# Designing a minibinder against a bacterial N-acetyltransferase

A tryptophan sits on one strand of the target, an N-acetyltransferase from Gammaproteobacteria, in a site where hydrophobic side chains mingle with arginines and glutamates. The binder has 84 residues. Every binding verdict here comes from a prediction, and the structures too are computed rather than measured.

Target sequence: MELTLRHNPMLDDADCEAILAIHAAVGWDRRMPPAELRTLYQHSGYSLLAERDGRLVGLLRAEEETPIRVWLAEIAVLPGAQSSGVGAALLRRFAEDHRGAYLFTDATLGTEAFFRRHGIHIQQVLEKTLRDQSGT

Starting binder: MDRRELARREFAEAYGVDEEDVDIFAIGPNSVILSFRYRGQEYLAEITLRRGEERRFAIRAFTSDGRPLRIPARIVEELSRRFR

Structure prediction before any mutation:
């Protein structure tokens, strides 16, 4: 069962539905119309969709402020596909595509061990969030 | 008050638009995603909730065809204070 990654895909309706389903499955409270989701992905500048057996199982989105200054905004993997290498494949491709850039991300995304293990410098920004107070 | 209702009200007040012209799509650990109508156009914004040195991450709102509108730093600071 081969994992494929789609880089900066044009999102059709099925893609949007699948992305929103991943958001829901990982507990993100998003009520986003498909048109707004397309706009978000288009203007972020970088995205990856991970597919396995014809199904979307993971996603990564980054904001490319410039080609050399990049914010890793989101990474999510379906619970049933976690610990199967999908997250690592997403992060590896992200790092490979931005070799030499200044990379930044939110420490709460849980990517620090991956980047340290692979010798990839990315600045982890620590934030206090309302999520910790909402009981999720 | 619901976190979405609070964010909706705070953004509308800070930007100077009516609350009914603002929709909050997400409040995540590091950002708020919303849309708003302004001077007859609808804009989508992803507002990064930052403290201190994160000034290098520009906050942009844009129409579906990519026309940008800058979000004043004051609004970013207000939302960051409220949702940190």
């Amino acid at each position: 069962m081969e994992l494929t990654l789609r880089h900066n895909p044009m999102l059709d309706d099925a893609d949007c539905e699948a992305i929103l389903a991943i958001h829901a499955a990982v507990g993100w409270d998003r009520r986003m119309p498909p048109a707004e989701l397309r706009t978000l992905y288009q203007h972020s500048g970088y995205s990856l969709l991970a597919e396995r057996d014809g199904r979307l199982v993971g996603l990564l989105r980054a904001e490319e402020e410039t080609p050399i200054r990049v914010w890793l905004a989101e990474i999510a993997v379906l619970p049933g596909a976690q610990s199967s290498g999908v997250g690592a494949a997403l992060l590896r491709r992200f790092a490979e595509d931005h070799r030499g850039a200044y990379l930044f991300t939110d420490a709460t995304l849980g990517t620090e061990a991956f980047f340290r293990r692979h010798g990839i410098h990315i600045q982890q920004v620590l934030e206090k969030t309302l999520r910790d107070q909402s009981g999720t | 008050m619901d976190r979405r209702e609070l964010a909706r009200r705070e953004f509308a007040e800070a930007y100077g638009v009516d609350e009914e012209d603002v929709d909050i799509f997400a409040i995540g650990p590091n950002s708020v995603i919303l849309s708003f109508r302004y001077r007859g156009q609808e804009y989508l914004a992803e507002i990064t909730l930052r403290r201190g040195e994160e000034r290098r991450f520009a906050i942009r709102a844009f129409t579906s065809d990519g026309r940008p509108l800058r979000i004043p730093a004051r609004i970013v600071e207000e939302l960051s204070r409220r949702f940190r």

A script chooses the mutations. Each variant is built on the incumbent, the best design so far, and compared with it.

## The binder's first strand and its loops

Q: The starting binder has no reliable pose, so its contacts are unknown. What comes of isoleucine in place of Phe25, leucine in place of Ala26 and isoleucine in place of Phe83?

A: Predicted affinity falls. The placement remains uncertain, leaving no contacts to explain why.

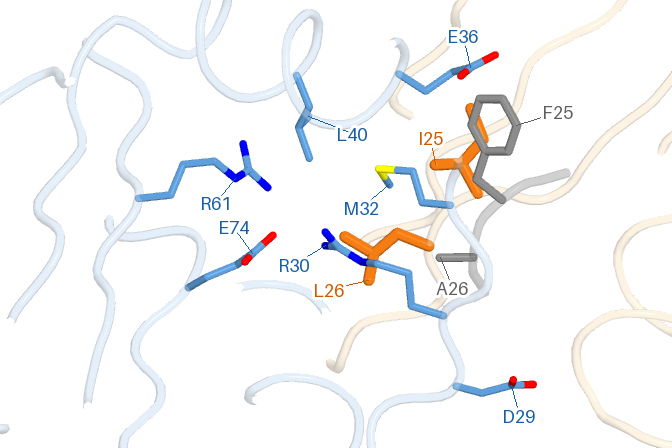
Isoleucine and leucine replace binder Phe25 and Ala26 near target Arg30, Met32 and Glu36, with old side chains gray, new ones orange and target residues blue. Each close-up shows one of several predicted models, with close polar atoms joined by dashes; the text counts only contacts that most of the models share.

Q: What about lysine in place of Gly28 and tyrosine in place of Phe57, both in binder loops?

A: The predicted effect is negative. Again no dependable pose emerges to suggest a cause.

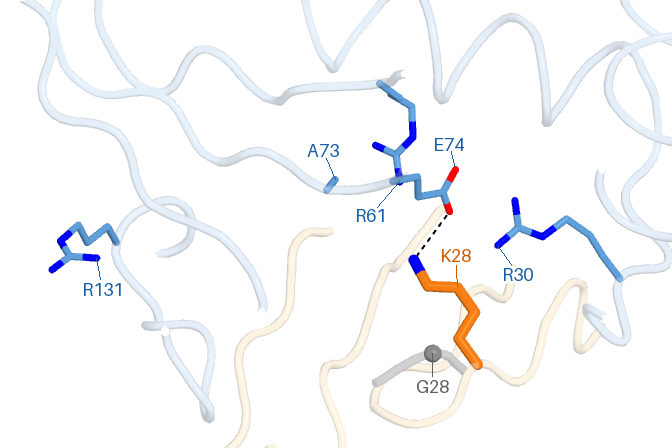
Lysine replaces binder Gly28, shown with target Arg30, Arg61 and Glu74.

Q: How does the binder fare with tyrosine in place of Phe25, aspartate in place of loop residue Glu53 and arginine in place of Phe57?

A: The modelled interface improves, a definite pose appears, and this variant becomes the incumbent. Tyr25 packs against target Met32, Pro33 and Glu36, and its backbone hydrogen-bonds to that of target Arg31. Arg57 forms salt bridges with target Glu63 and Glu65, while Asp53 makes no lasting contact. Ring packing and charge pairing may both help, but their shares cannot be separated.

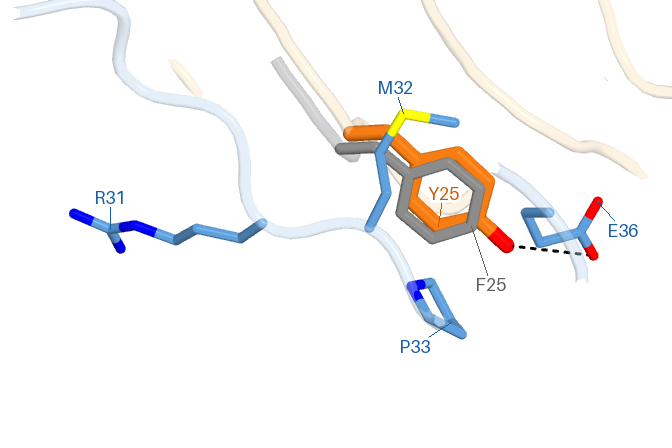
Tyrosine replaces binder Phe25 beside target Arg31, Met32, Pro33 and Glu36.

## Around target Arg30 and Met32

Q: Binder Ile33, on the second strand, rests on target Met32; in the loops, Glu54 grazes target Gln123 and Ile59 has no regular partner. What follows from glutamate in place of Ile33 and tyrosine in place of both Glu54 and Ile59?

A: The modelled interaction gets weaker, and the pose becomes uncertain. A charge against methionine may be costly, though either tyrosine could contribute.

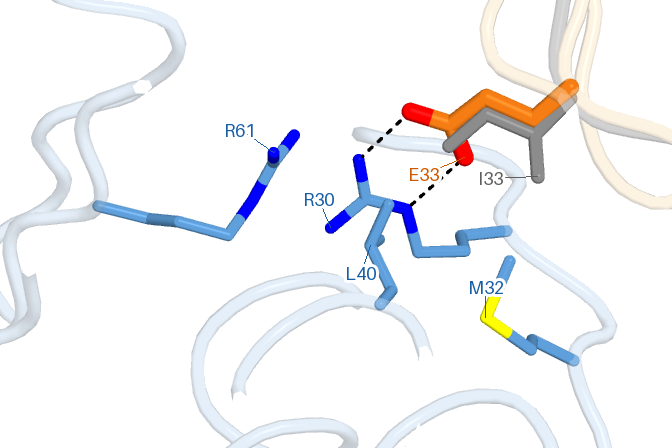
Glutamate replaces binder Ile33 near target Arg30, Met32, Leu40 and Arg61.

Q: Binder Ala26 touches target Arg30, and the backbone of loop residue Leu49 hydrogen-bonds to target Gln124. What do serine in place of Ala26 and asparagine in place of Leu49 do?

A: The pair is predicted to be neutral and is not kept. Ser26 adds a hydrogen bond to Arg30, and Asn49 preserves the backbone bond. The pose shifts, bringing binder Arg50 against target Glu63 and Trp71. Extra contacts need not raise predicted affinity.

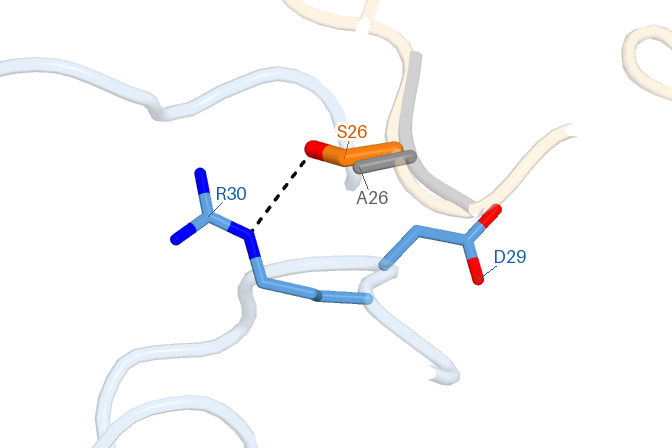
Serine replaces binder Ala26 beside target Asp29 and Arg30.

Q: Binder Ile33 meets target Met32, Arg57 pairs with the two glutamates, and Phe62, on the fourth strand, lies against target Thr39 and His43. What happens with valine in place of Ile33, phenylalanine in place of Arg57 and isoleucine in place of Phe62?

A: Predicted affinity falls steeply, and no reliable pose survives. Two packing side chains shrink and a positive charge disappears, so several causes are plausible.

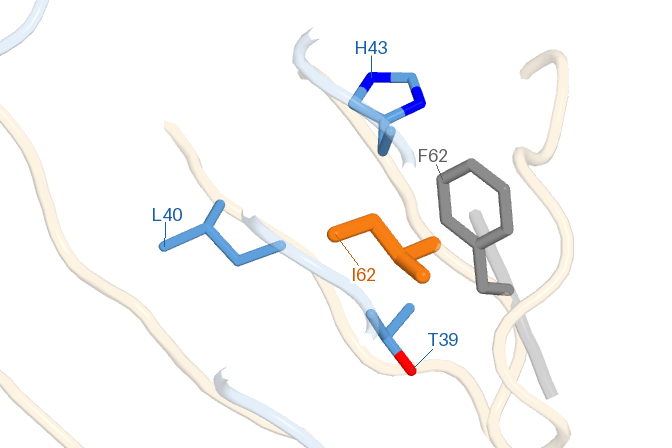
Isoleucine replaces binder Phe62 near target Thr39, Leu40 and His43, with the variant laid onto the earlier design's pose.

Q: Binder Tyr25 covers target Met32, Pro33 and Glu36, while Leu44, on the third strand, packs against target Thr39 and Leu40. What is the effect of asparagine in place of Tyr25 and methionine in place of Leu44?

A: The modelled interface deteriorates badly, with no trustworthy placement. Asparagine could still make the backbone bond to target Arg31, so lost ring packing is a likelier cause, unless methionine fits poorly.

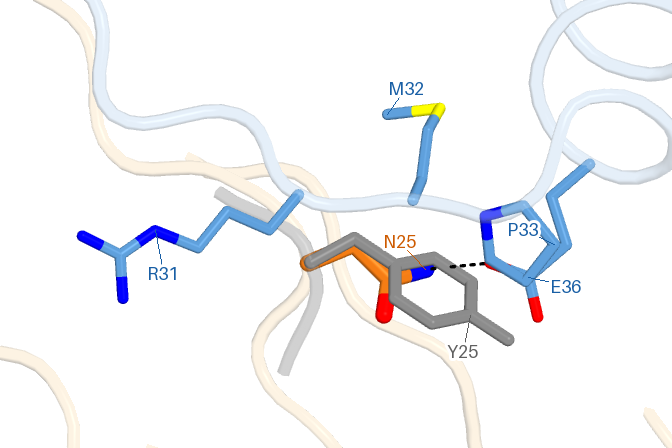
Asparagine replaces binder Tyr25 beside target Arg31, Met32, Pro33 and Glu36.

Q: Binder Ala26 still lies against target Arg30. What does aspartate in place of Ala26 do on its own?

A: Predicted affinity rises, and Asp26 joins the incumbent. It keeps the packing and adds salt bridges to target Arg30 and Arg131. Since the serine variant's hydrogen bond brings no net gain, the negative charge is probably what counts.

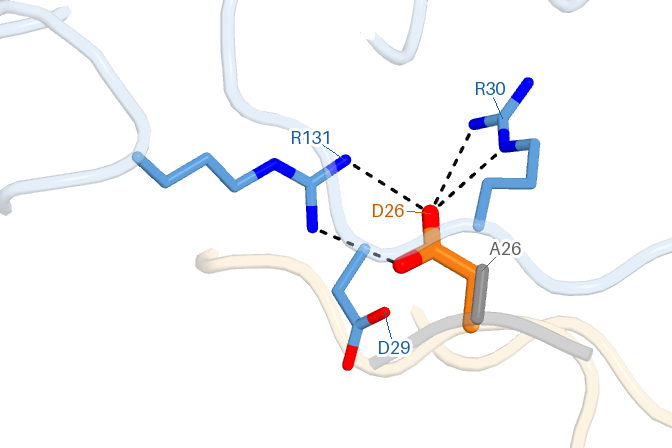
Aspartate replaces binder Ala26 near target Asp29, Arg30 and Arg131.

## Facing target Asp29 and Glu36

Q: Binder Arg4, in the first helix, makes a salt bridge and a hydrogen bond with target Asp29 but presses against the like-charged Arg31. Binder Glu42, on the third strand, sits near target Glu36. How do tyrosine in place of Arg4 and lysine in place of Glu42 turn out?

A: The modelled interaction gets stronger, and both mutations are carried forward. Tyr4 gives up the salt bridge but still hydrogen-bonds to the Asp29 backbone, and Lys42 forms a salt bridge with Glu36. Relief of two repulsions probably helps, though neither mutation is tested alone.

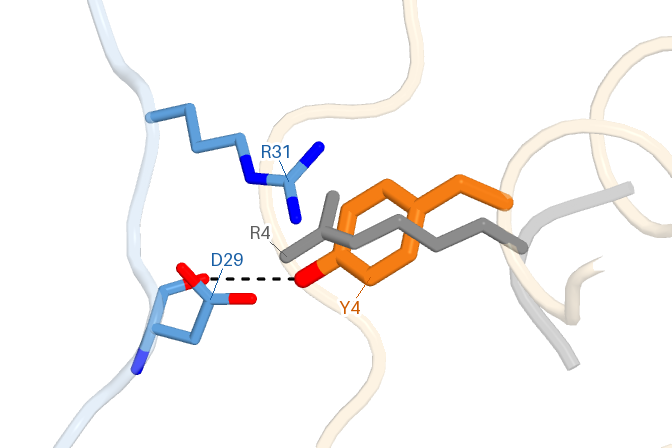
Tyrosine replaces binder Arg4 beside target Asp29 and Arg31.

## The binder loop near target Glu65

Q: Binder Asp53 has no steady partner, and Arg57 now simply packs against target Glu65. What comes of glutamate in place of Asp53 and phenylalanine in place of Arg57?

A: The predicted effect is strongly negative. Neither new residue holds a contact, and the pose shifts, with binder Arg50 pairing with Glu65. Arginine probably suits this acidic patch better than a neutral ring does.

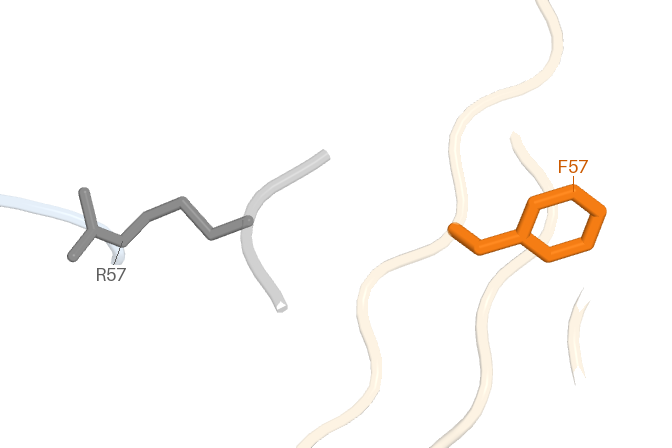
Phenylalanine replaces binder Arg57, with the old binder laid onto the new pose and no target residue close enough to draw.

Q: Binder Arg55 makes no lasting contact with the target. Does glutamate in place of Arg55 matter?

A: It is predicted to be deleterious. Glu55 finds no partner either, so contacts do not explain the result. Longer-range repulsion from the target's glutamates is one possibility.

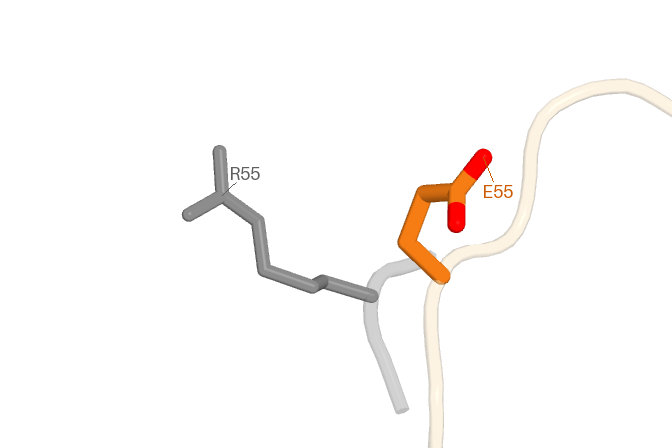
Glutamate replaces binder Arg55, with no target residue close enough to draw.

Q: Binder Arg3, in the first helix, also lacks a steady partner. What about methionine in place of Arg3 together with glutamate in place of Arg55?

A: Predicted affinity falls sharply. Neither new side chain engages the target. Binder Arg51 loses its packing on target Gln124 and Arg57 on Glu65, although contacts form elsewhere, including a salt bridge from binder Arg60 to target Glu63. The larger drop suggests that Met3 adds a cost of its own.

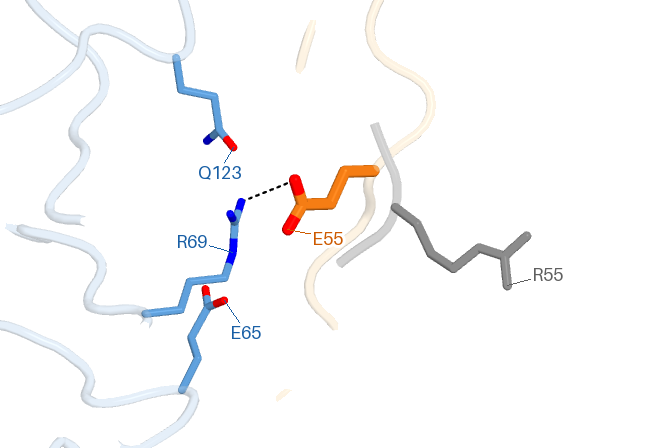
Glutamate replaces binder Arg55, shown with target Glu65, Arg69 and Gln123.

## The binder's strands and first helix

Q: Binder Thr48, on the third strand, packs against target Trp71, and Gly66, on the fifth, brushes target His43. What results from methionine in place of Thr48 and tyrosine in place of Gly66?

A: The modelled interaction gets much weaker. Yet Met48 still meets Trp71, and Tyr66 packs against target Gln42 and His43 and hydrogen-bonds to Gln42. These contacts do not explain the loss; crowding or backbone strain might.

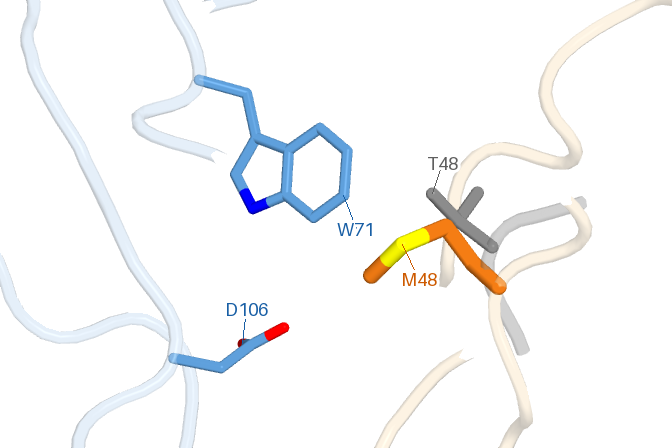
Methionine replaces binder Thr48 near target Trp71 and Asp106.

Q: Binder Asp26 pairs with target Arg30, loop residue Arg56 has no regular partner, and Arg57 touches target Glu65. How do alanine in place of Asp26, lysine in place of Arg56 and phenylalanine in place of Arg57 fare?

A: The modelled interface deteriorates markedly, and the pose shifts. Ala26 keeps the packing without the salt bridge, while Lys56 and Phe57 hold no contacts. Undoing the beneficial aspartate probably explains part of the drop.

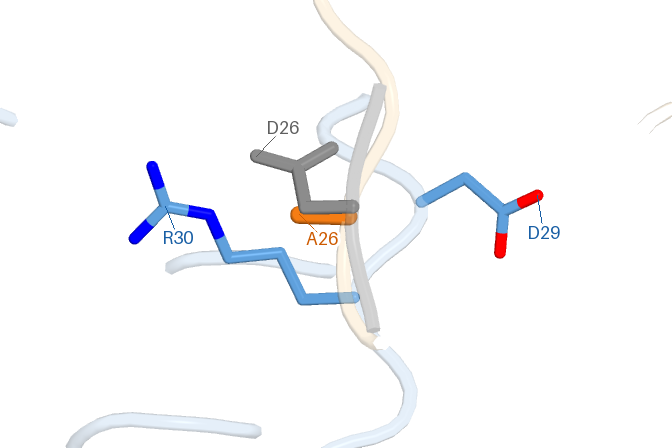
Alanine replaces binder Asp26 beside target Asp29 and Arg30.

Q: Binder Tyr4 hydrogen-bonds to target Asp29, while Tyr25 and Ile33 both rest on target Met32. What follows from phenylalanine in place of Tyr4 and valine in place of both Tyr25 and Ile33?

A: The combination is predicted to be highly deleterious, and the pose is no longer dependable. Phenylalanine lacks tyrosine's hydroxyl, and two valines probably leave Met32 poorly covered.

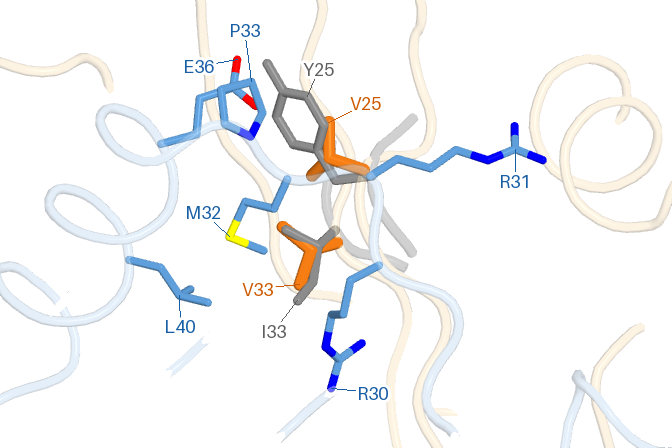
Valines replace binder Tyr25 and Ile33 near target Arg31, Met32, Pro33 and Glu36.

Q: Neither binder Arg3 nor Asp53 steadily touches the target. What do methionine in place of Arg3 and glutamate in place of Asp53 do?

A: Predicted affinity falls. Both positions stay unengaged, and binder Tyr25 even gains a hydrogen bond to target Glu36, so the contacts offer no explanation.

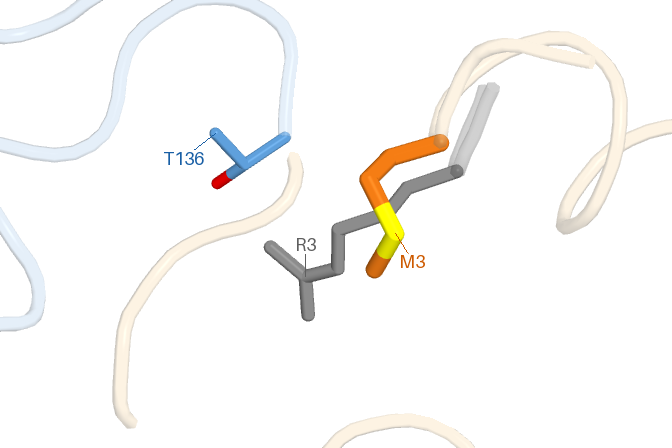
Methionine replaces binder Arg3, shown with target Thr136.

## What this target wants

The best design carries Tyr4, Tyr25, Asp26, Lys42, Asp53 and Arg57. It has a well-defined modelled interface and far higher predicted affinity than the start.

Final binder: MDRYELARREFAEAYGVDEEDVDIYDIGPNSVILSFRYRGQKYLAEITLRRGDERRRAIRAFTSDGRPLRIPARIVEELSRRFR

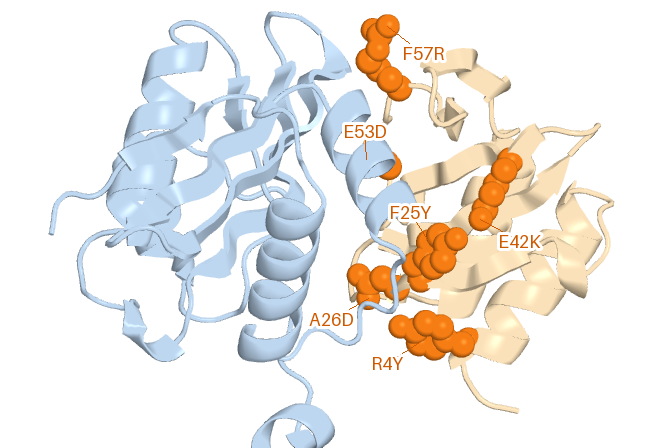
The final complex shows the target in pale blue, the binder in pale orange and side chains that differ from the start as orange spheres.

The predictions favor broad packing over target Met32, supplied by binder Tyr25, Ile33 and Leu44. Binder Phe62 covers target His43, and Glu46 and Thr48 meet target Trp71, with Glu46 also pairing with target Arg61.

Around this core they favor matched charges: aspartate at binder position 26 for target Arg30, lysine at 42 for Glu36, and arginine at 57 near Glu65. A neutral hydrogen-bonding tyrosine at 4 suits the neighboring target Asp29 and Arg31. Only Asp26 has its predicted benefit isolated.

The predictions argue against smaller side chains at binder positions 25 and 33, phenylalanine at 57, and added bulk at 48 and 66 together, although all of these come from combined mutations. They also favor keeping binder Arg55 and probably Arg3, even though neither holds a steady contact with the target.